# Side-chain edits in a minibinder for an AbrB family regulator

The target was an AbrB family transcriptional regulator from Oxalobacteraceae, or possibly a single domain of that protein.

Target sequence: MKLRKIGNSQGTTFSREMLNKAGFQDGQELDVLVTMGEIKIVPTVVSGVTVSFTPAEAKALAAGKLDSRSGEAALTKVRRMIGAE

The site combined an extended strand, running from target Val45 to Phe53, with a largely nonpolar helical surface that included target Ala58, Leu61, Ala62, Val78, Met81 and Ile82. The target's acidic Glu29 and Asp31 offered polar partners.

The starting design was a minibinder of 94 residues: GRVFNIGFANEGLNLQLEFEYNPDGSVRVVLIRRRHARRSPEEVAELRRRYREEARELLRHRDLRRFLRIAIRLMRRSKDPDARRMARYLERLQ

Computed backbone of the complex, before any changes:
């Protein structure tokens, strides 16, 4: 394995055998930890939840009007976000 | 819209809230949970520094600050321990 120029950076490739031994899959998100003389590559476990609040919902939350129609809708969205792990 | 990324980080967890505040007043929130095998103290400190800087800017906006207070209150009551941890962290920033 050797570093080679890729644009303005340096890069290398991993063999399929190396990736299989490490248990990495195509497209897997990886974290990189760097210290002098060492680059450590480990898997990242990622999960996420997206919630969109309308202008009325965001305004209701900011004003503390949680028992209004918009406030109740906003609370339902927050509960979904919190509980949708 | 304007985007803020705030969160909580330690060696094994990066819990990120991305807030997008749009000109029409709508807000999009993304909760992103990243669990790592291990993260160096230097990387954790950098994440924490960036999250603090973003949180300070977010808190300058009165409407977003009030929005965040309500969200924190709800997260404190969550059955998800990571949400409760995030809430405690955010309370200390205010």
């Amino acid at each position: 394995m050797k570093l080679r120029k890729i644009g303005n950076s340096q890069g290398t490739t991993f063999s399929r055998e190396m990736l299989n031994k490490a248990g990495f899959q195509d497209g897997q998100e990886l974290d990189v930890l760097v210290t002098m003389g060492e680059i450590k590559i480990v898997p990242t476990v990622v999960s996420g939840v997206t919630v969109s609040f309308t202008p009325a919902e965001a305004k209701a939350l900011a004003a503390g009007k949680l028992d209004s129609r918009s406030g109740e809708a906003a609370l339902t969205k927050v509960r979904r976000m919190i509980g949708a792990e | 819209g304007r985007v803020f990324n705030i969160g909580f980080a330690n060696e094994g967890l990066n819990l990120q809230l991305e807030f997008e505040y749009n000109p029409d007043g709508s807000v999009r929130v993304v909760l992103i949970r990243r669990r790592h095998a291990r993260r160096s103290p230097e990387e954790v400190a950098e994440l924490r520094r960036r999250y603090r800087e973003e949180a300070r800017e977010l808190l300058r906006h009165r409407d977003l600050r009030r929005f965040l207070r309500i969200a924190i209150r709800l997260m404190r009551r969550s059955k998800d321990p990571d949400a409760r941890r995030m809430a405690r962290y955010l309370e200390r920033l205010q």

Its third strand paired with the target strand through backbone hydrogen bonds, the following loop reached target Asp31, and its second helix lay against the helical surface. All structures and outcomes described here came from computation, not from measurement. Each mutant was compared with the template, meaning the best design up to that point, and every edit refers to a binder residue.

## 1. Ala71Ile

With Ala71Ile included, the binder was predicted to outbind the starting design. Alanine at this position in the second helix had made no steady contact with the target. Isoleucine just reached target Val78 and Met81, and binder Leu31 also came to rest against that methionine. The larger nonpolar side chain probably filled spare room between the two proteins. This mutant became the template.

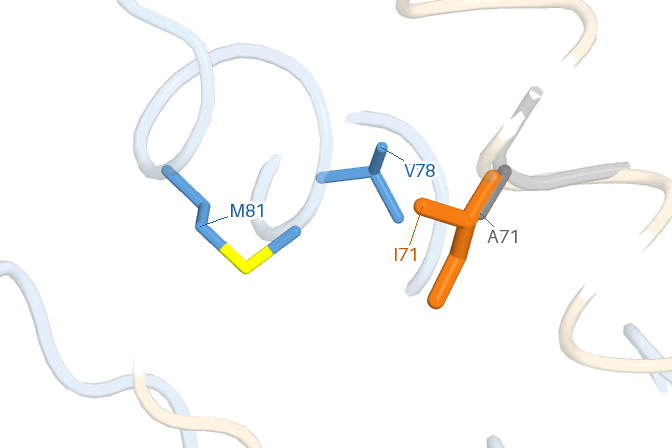
Ala71Ile is shown with target Val78 and Met81, with the old side chain in gray, the new one in orange and target residues in blue. These views use one predicted model apiece and draw its polar contacts as dashes; some don't hold up in repeat predictions, and the text doesn't count them.

## 2. Arg28Gln

The Arg28Gln substitution reduced predicted affinity for the target. Arginine, on the binder's third strand, had lain against target Thr50, whereas glutamine lay against target Ser52. Long side chains can support paired strands by reaching across to a neighbor, so losing the threonine contact may have been the cost. Arginine was retained.

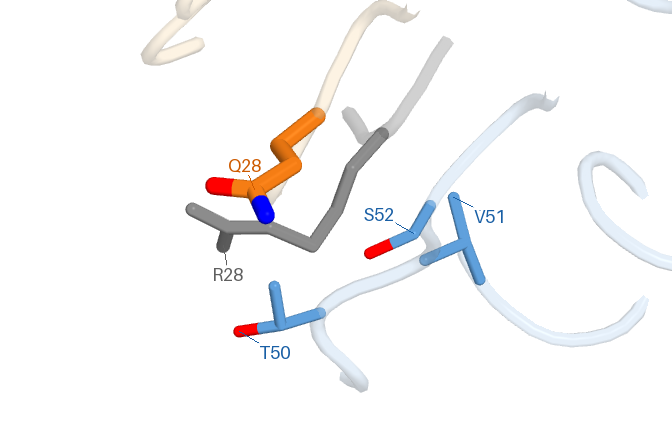
Arg28Gln is shown with target Thr50, Val51 and Ser52.

## 3. Gly25Tyr

In the case of Gly25Tyr, modelled binding suffered. Glycine in the third strand had grazed target Thr54, Pro55 and Ala58, and tyrosine grazed only the last two. The aromatic ring added bulk without finding a firm contact and may have been awkward to accommodate, although so small a change in contacts left the cause uncertain. The edit was dropped.

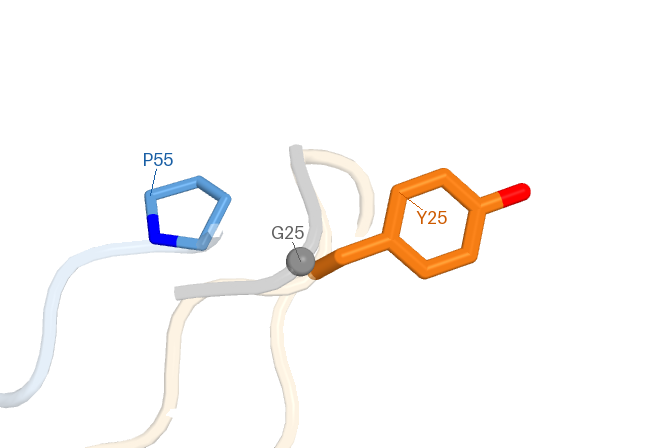
Gly25Tyr is shown beside target Pro55.

## 4. Ile32Leu

Modelling of Ile32Leu indicated essentially unaltered binding. Both isomers, on the third strand, made only glancing contact with target Val46, Ser47 and Gly48. The position of the branch presumably mattered little in a side chain so loosely engaged, and the template kept isoleucine.

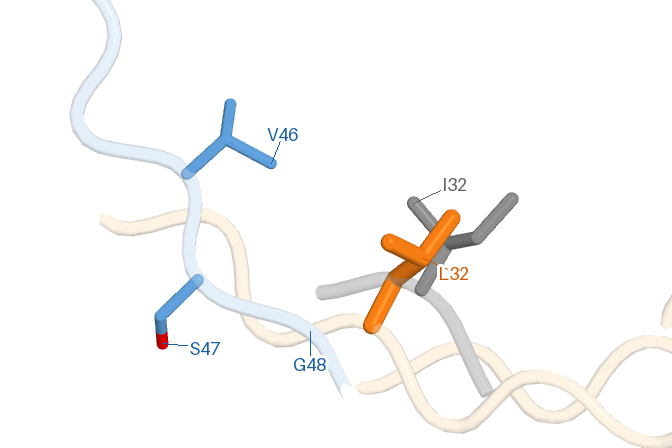
Ile32Leu is shown with target Val46, Ser47 and Gly48.

## 5. Arg35Leu

With Arg35Leu, predicted binding deteriorated relative to the template. Either residue, at the end of the third strand, formed a backbone hydrogen bond with target Val45, so the contacts did not explain the loss. A longer-range attraction between arginine and the target's acidic residues was one possibility. Arginine stayed.

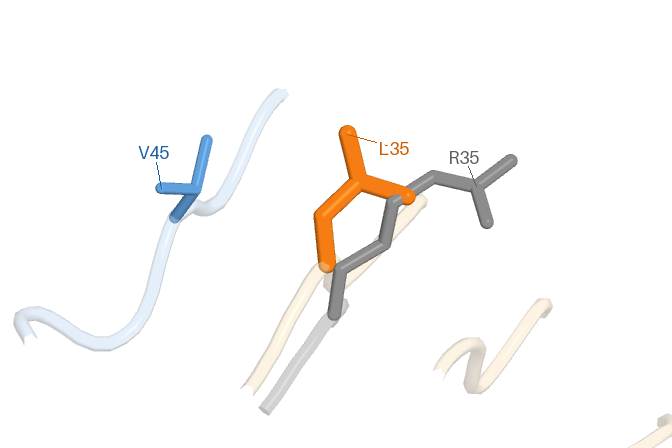
Arg35Leu is shown beside target Val45.

## 6. Ala83Phe

Versus the template, Ala83Phe was predicted to bind better. Alanine in the third helix had scarcely reached target Ile82, but phenylalanine packed against it. Binder Ile71 also settled against target Val78, while binder Ile70 lost its contact with target Leu61. Fuller burial of the target's valine and isoleucine apparently outweighed that loss. The template now carried Ala71Ile + Ala83Phe.

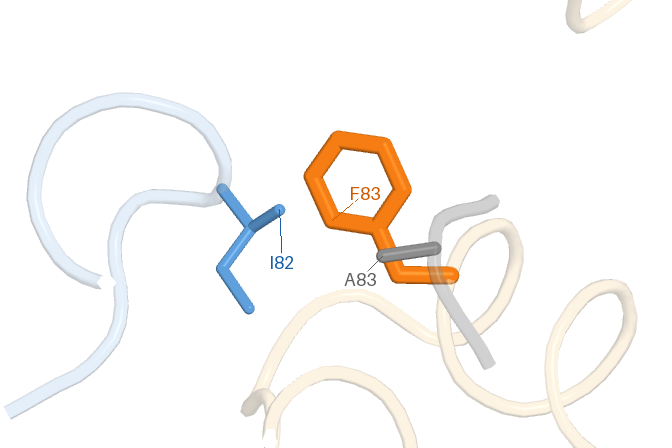
Ala83Phe is shown beside target Ile82.

## 7. Ala37Leu

With Ala37Leu included, the binder was expected to track the template closely. This loop residue kept its hydrogen bond to target Asp31, which used the binder's backbone and so needed no particular side chain. Its contact with target Leu33 disappeared, as did the salt bridge from binder Arg34 to target Glu29, suggesting that neither was decisive. The edit was not kept.

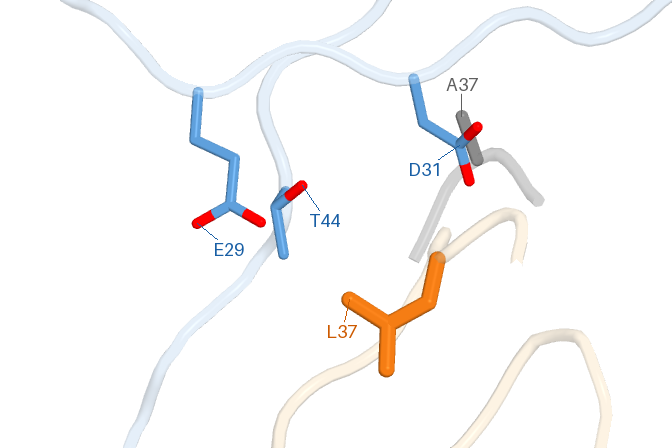
Ala37Leu is shown with target Glu29, Asp31 and Thr44, with the old binder superimposed on the new pose.

## 8. Asn10Glu

The Asn10Glu substitution was about neutral with respect to computed affinity. Neither residue, on the binder's first strand, made a lasting contact with the target, so the added negative charge had no evident partner there. The template was unchanged.

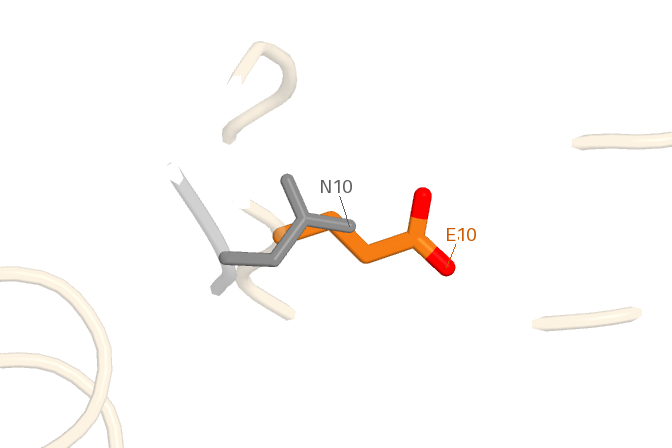
Asn10Glu is shown with no target residue near enough to be drawn.

## 9. Arg66Ile

As for Arg66Ile, predicted binding was largely unaffected. Both side chains rested on target Ala62 from the second helix, and binder Ile70 regained contact with target Leu61. Isoleucine could plausibly stand in for the hydrocarbon part of arginine against a small nonpolar residue. It brought no clear advantage and was not adopted.

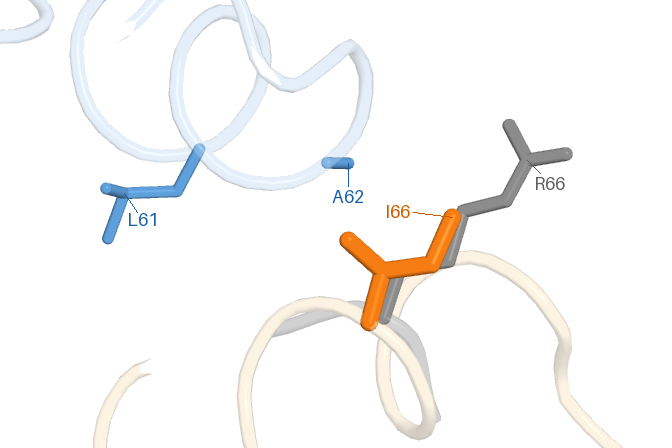
Arg66Ile is shown with target Leu61 and Ala62.

## 10. Phe67Ile

Modelling of Phe67Ile indicated improved binding. Phenylalanine in the second helix had contacted target Phe53, Ala58 and Leu61. Isoleucine kept the last two and added target Ala62, while binder Val27 took up contact with target Phe53. The smaller, branched side chain may have fitted the target helix more closely and left room for the binder's strand to meet the aromatic ring. The edit joined the template.

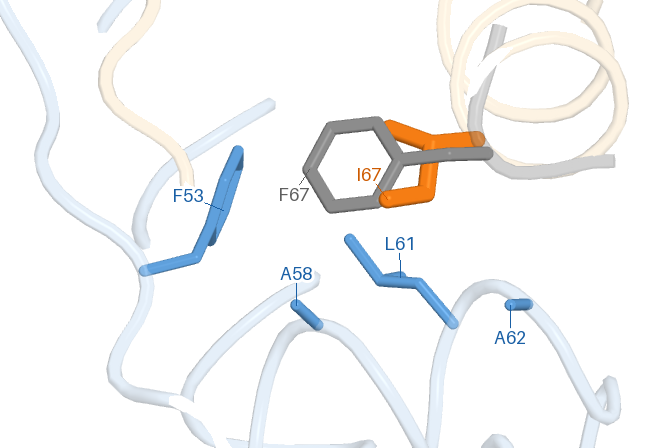
Phe67Ile is shown with target Phe53, Ala58, Leu61 and Ala62.

## 11. Arg28Glu

With Arg28Glu, computed binding held steady against the template. Glutamate lay against target Thr50 just as arginine had. Tolerance of a reversed charge argued against a need for a cation here, and suggested that glutamine's shift away from the threonine had mattered more, though that edit was made on an earlier template. Arginine remained.

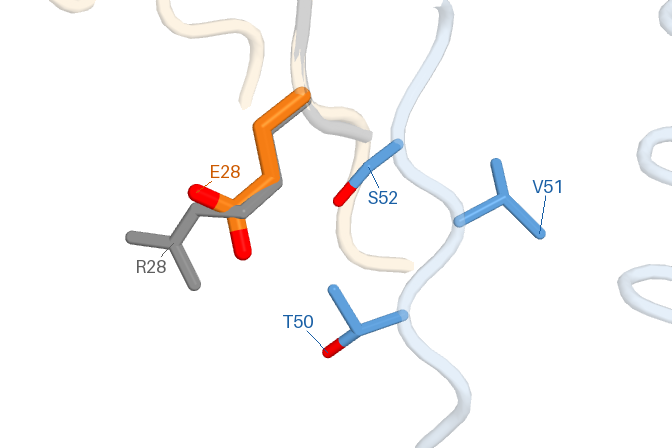
Arg28Glu is shown with target Thr50, Val51 and Ser52.

## 12. Leu17Pro

Versus the template, Leu17Pro was predicted to bind worse. Leucine in the second strand had brushed target Met81, and proline made no steady contact. Binder Arg34 lost its salt bridge to target Glu29 and its contacts with target Thr44 and Val46. New contacts from binder Val29 to target Val51 and binder Ile32 to target Val45 did not compensate, nor did a backbone hydrogen bond from binder Arg33 to target Val46. Proline lacks an amide hydrogen and probably distorted the sheet supporting the interface. The edit was discarded.

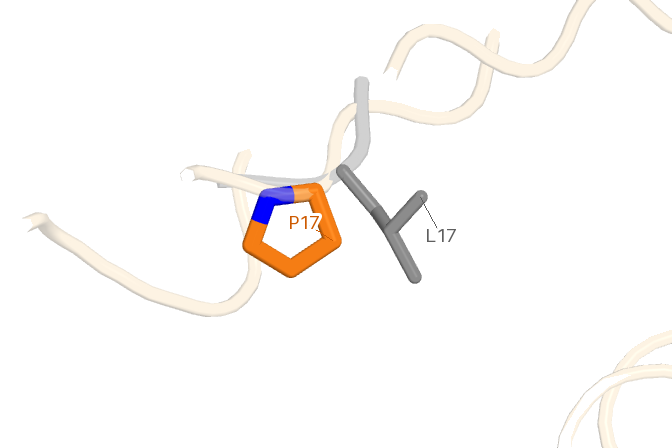
Leu17Pro is shown with the old binder superimposed on the new pose and no target residue near enough to be drawn.

## 13. Ile32Val

With Ile32Val in place, the binder was predicted to perform much like the template. Valine preserved the light contacts with target Val46, Ser47 and Gly48 despite being one carbon smaller. As with leucine, the exact aliphatic shape seemed unimportant, and isoleucine stayed.

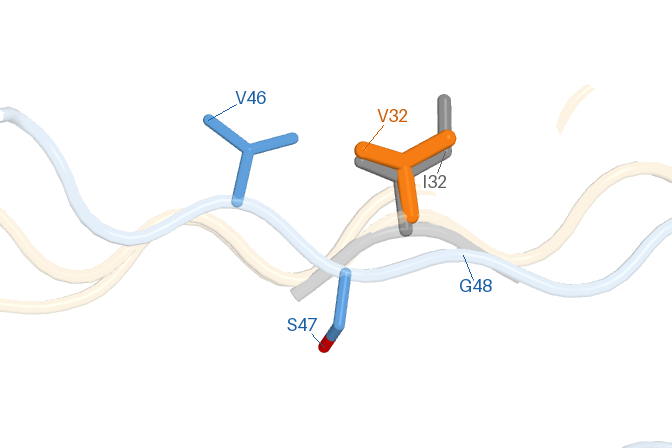
Ile32Val is shown with target Val46, Ser47 and Gly48.

## 14. Asp63Leu

The Asp63Leu substitution left predicted affinity about the same. Aspartate and leucine each leaned on target Ala62 from the second helix. Leucine found no further partner, which may explain why a more hydrophobic side chain offered no benefit. It was not carried forward.

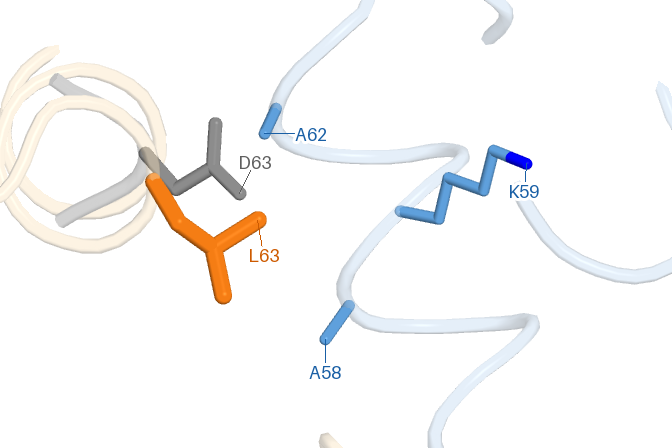
Asp63Leu is shown with target Ala58, Lys59 and Ala62.

## 15. Gly25Ala

In the case of Gly25Ala, modelled binding was essentially unaffected. Alanine, like glycine, only skimmed target Pro55 and Ala58. There appeared to be room for a methyl group but little for it to bury, and the template kept glycine.

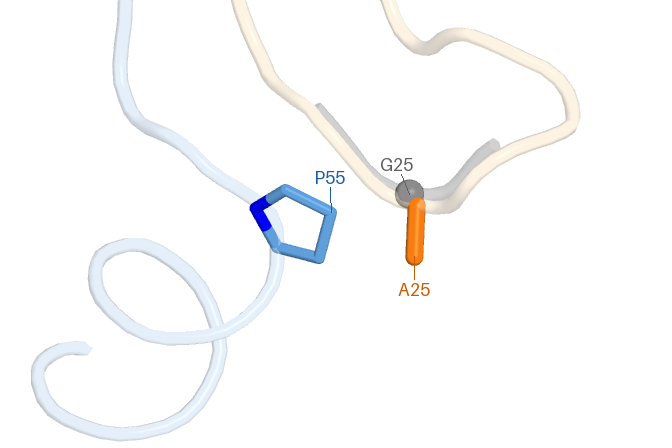
Gly25Ala is shown beside target Pro55.

## 16. Arg28Lys

Modelling of Arg28Lys indicated much the same binding as before. Lysine preserved the long, flexible side chain and the contact with target Thr50, consistent with that contact being the useful feature of the position. The template was left as it was.

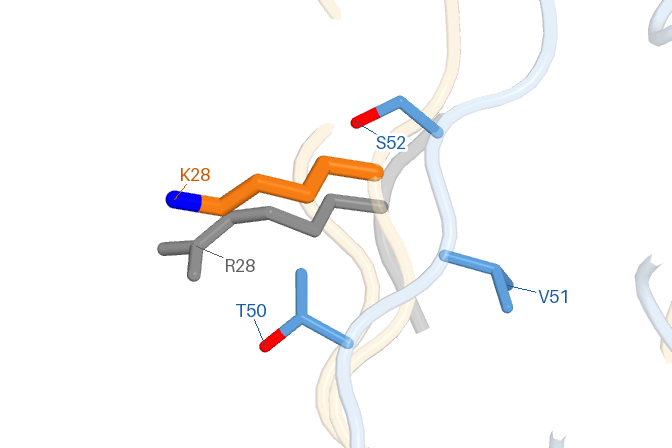
Arg28Lys is shown with target Thr50, Val51 and Ser52.

## 17. Val30Tyr

With Val30Tyr, predicted binding stayed level with the template. Valine in the third strand had contacted target Thr50, and tyrosine spread over target Gly48 and Val49 as well. At target Asp31, a salt bridge from binder Arg39 replaced the hydrogen bond and packing of binder His36. These changes may have offset one another or simply mattered little. Valine was retained.

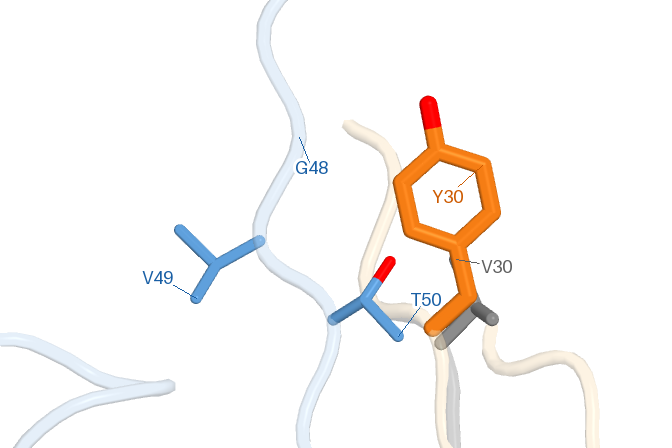
Val30Tyr is shown with target Gly48, Val49 and Thr50.

## 18. Val29Ile

Versus the template, Val29Ile was computed to bind about equally well. Both residues formed the backbone hydrogen bond with target Val51 and nestled against target Phe53 and Met81. Both are beta-branched and well suited to a strand, and the extra carbon apparently added little. Valine stayed.

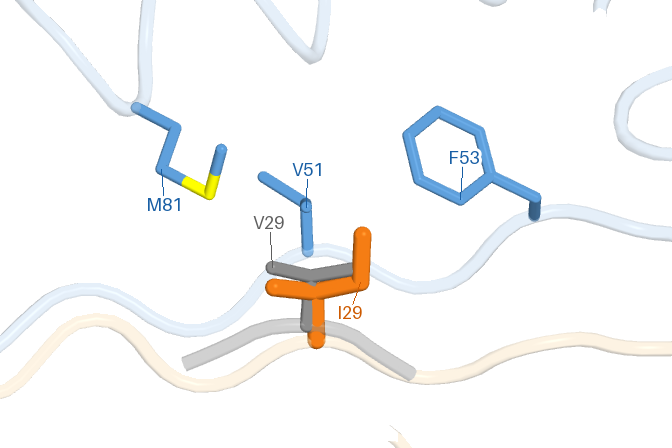
Val29Ile is shown with target Val51, Phe53 and Met81.

## 19. Gly25Leu

With Gly25Leu included, the binder was expected to track the template closely. Leucine kept glycine's faint contacts with target Pro55 and Ala58, while binder Arg39 again replaced binder His36 at target Asp31. Glycine was thus not essential, and tyrosine's penalty may have reflected its larger, rigid ring or the earlier template. The edit was not adopted.

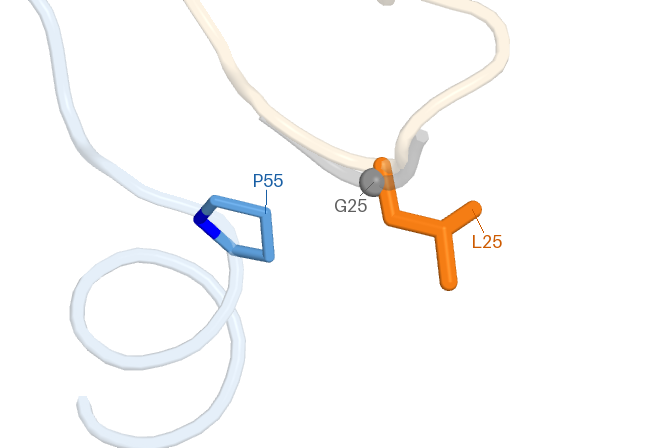
Gly25Leu is shown beside target Pro55.

## The final design and the target's preferences

The best design carried Phe67Ile + Ala71Ile + Ala83Phe. Its predicted binding was far better than that of the starting design, and its interface was modelled with confidence.

Final sequence: GRVFNIGFANEGLNLQLEFEYNPDGSVRVVLIRRRHARRSPEEVAELRRRYREEARELLRHRDLRRILRIIIRLMRRSKDPDFRRMARYLERLQ

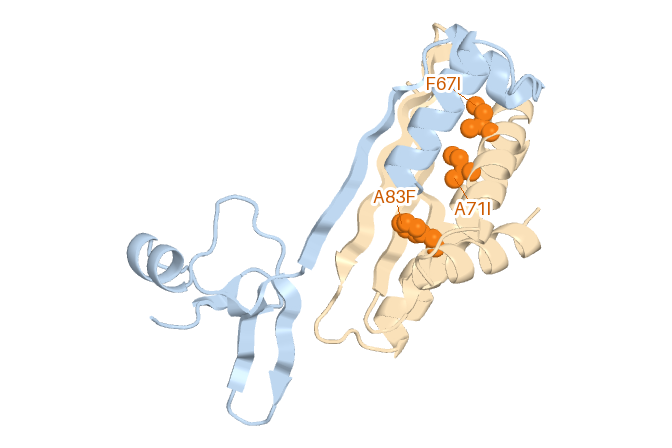
The whole final complex is shown with the target in pale blue, the binder in pale orange and the side chains that differ from the start as orange spheres.

The predictions favored a binder that joined strand pairing to well-fitted nonpolar packing. Binder positions 27, 29, 31, 33 and 35 formed backbone hydrogen bonds with target Phe53, Val51, Val49, Ser47 and Val45, respectively, and aliphatic side chains at the first three covered target Phe53 and Met81. Binder Arg34, His36 and Ala37 supplied polar contacts to target Glu29 and Asp31, some of which could be lost or exchanged at little predicted cost.

The gains all came from edits in the binder's helices. The predictions favored isoleucine at 67 against target Ala58, Leu61 and Ala62, isoleucine at 71 against target Val78 and Met81, and phenylalanine at 83 against target Ile82, alongside the contacts of binder Leu74 and Met75. Fit appeared to matter more than size, since two alanines were better enlarged while a phenylalanine was better reduced.

Binder position 28 accepted either charge in side chains that stayed against target Thr50, and the edits tried at binder positions 10, 29, 30, 32, 37, 63 and 66 made little difference. The predictions disfavored proline at 17 in the supporting strand, tyrosine at 25, glutamine at 28 and leucine in place of binder Arg35.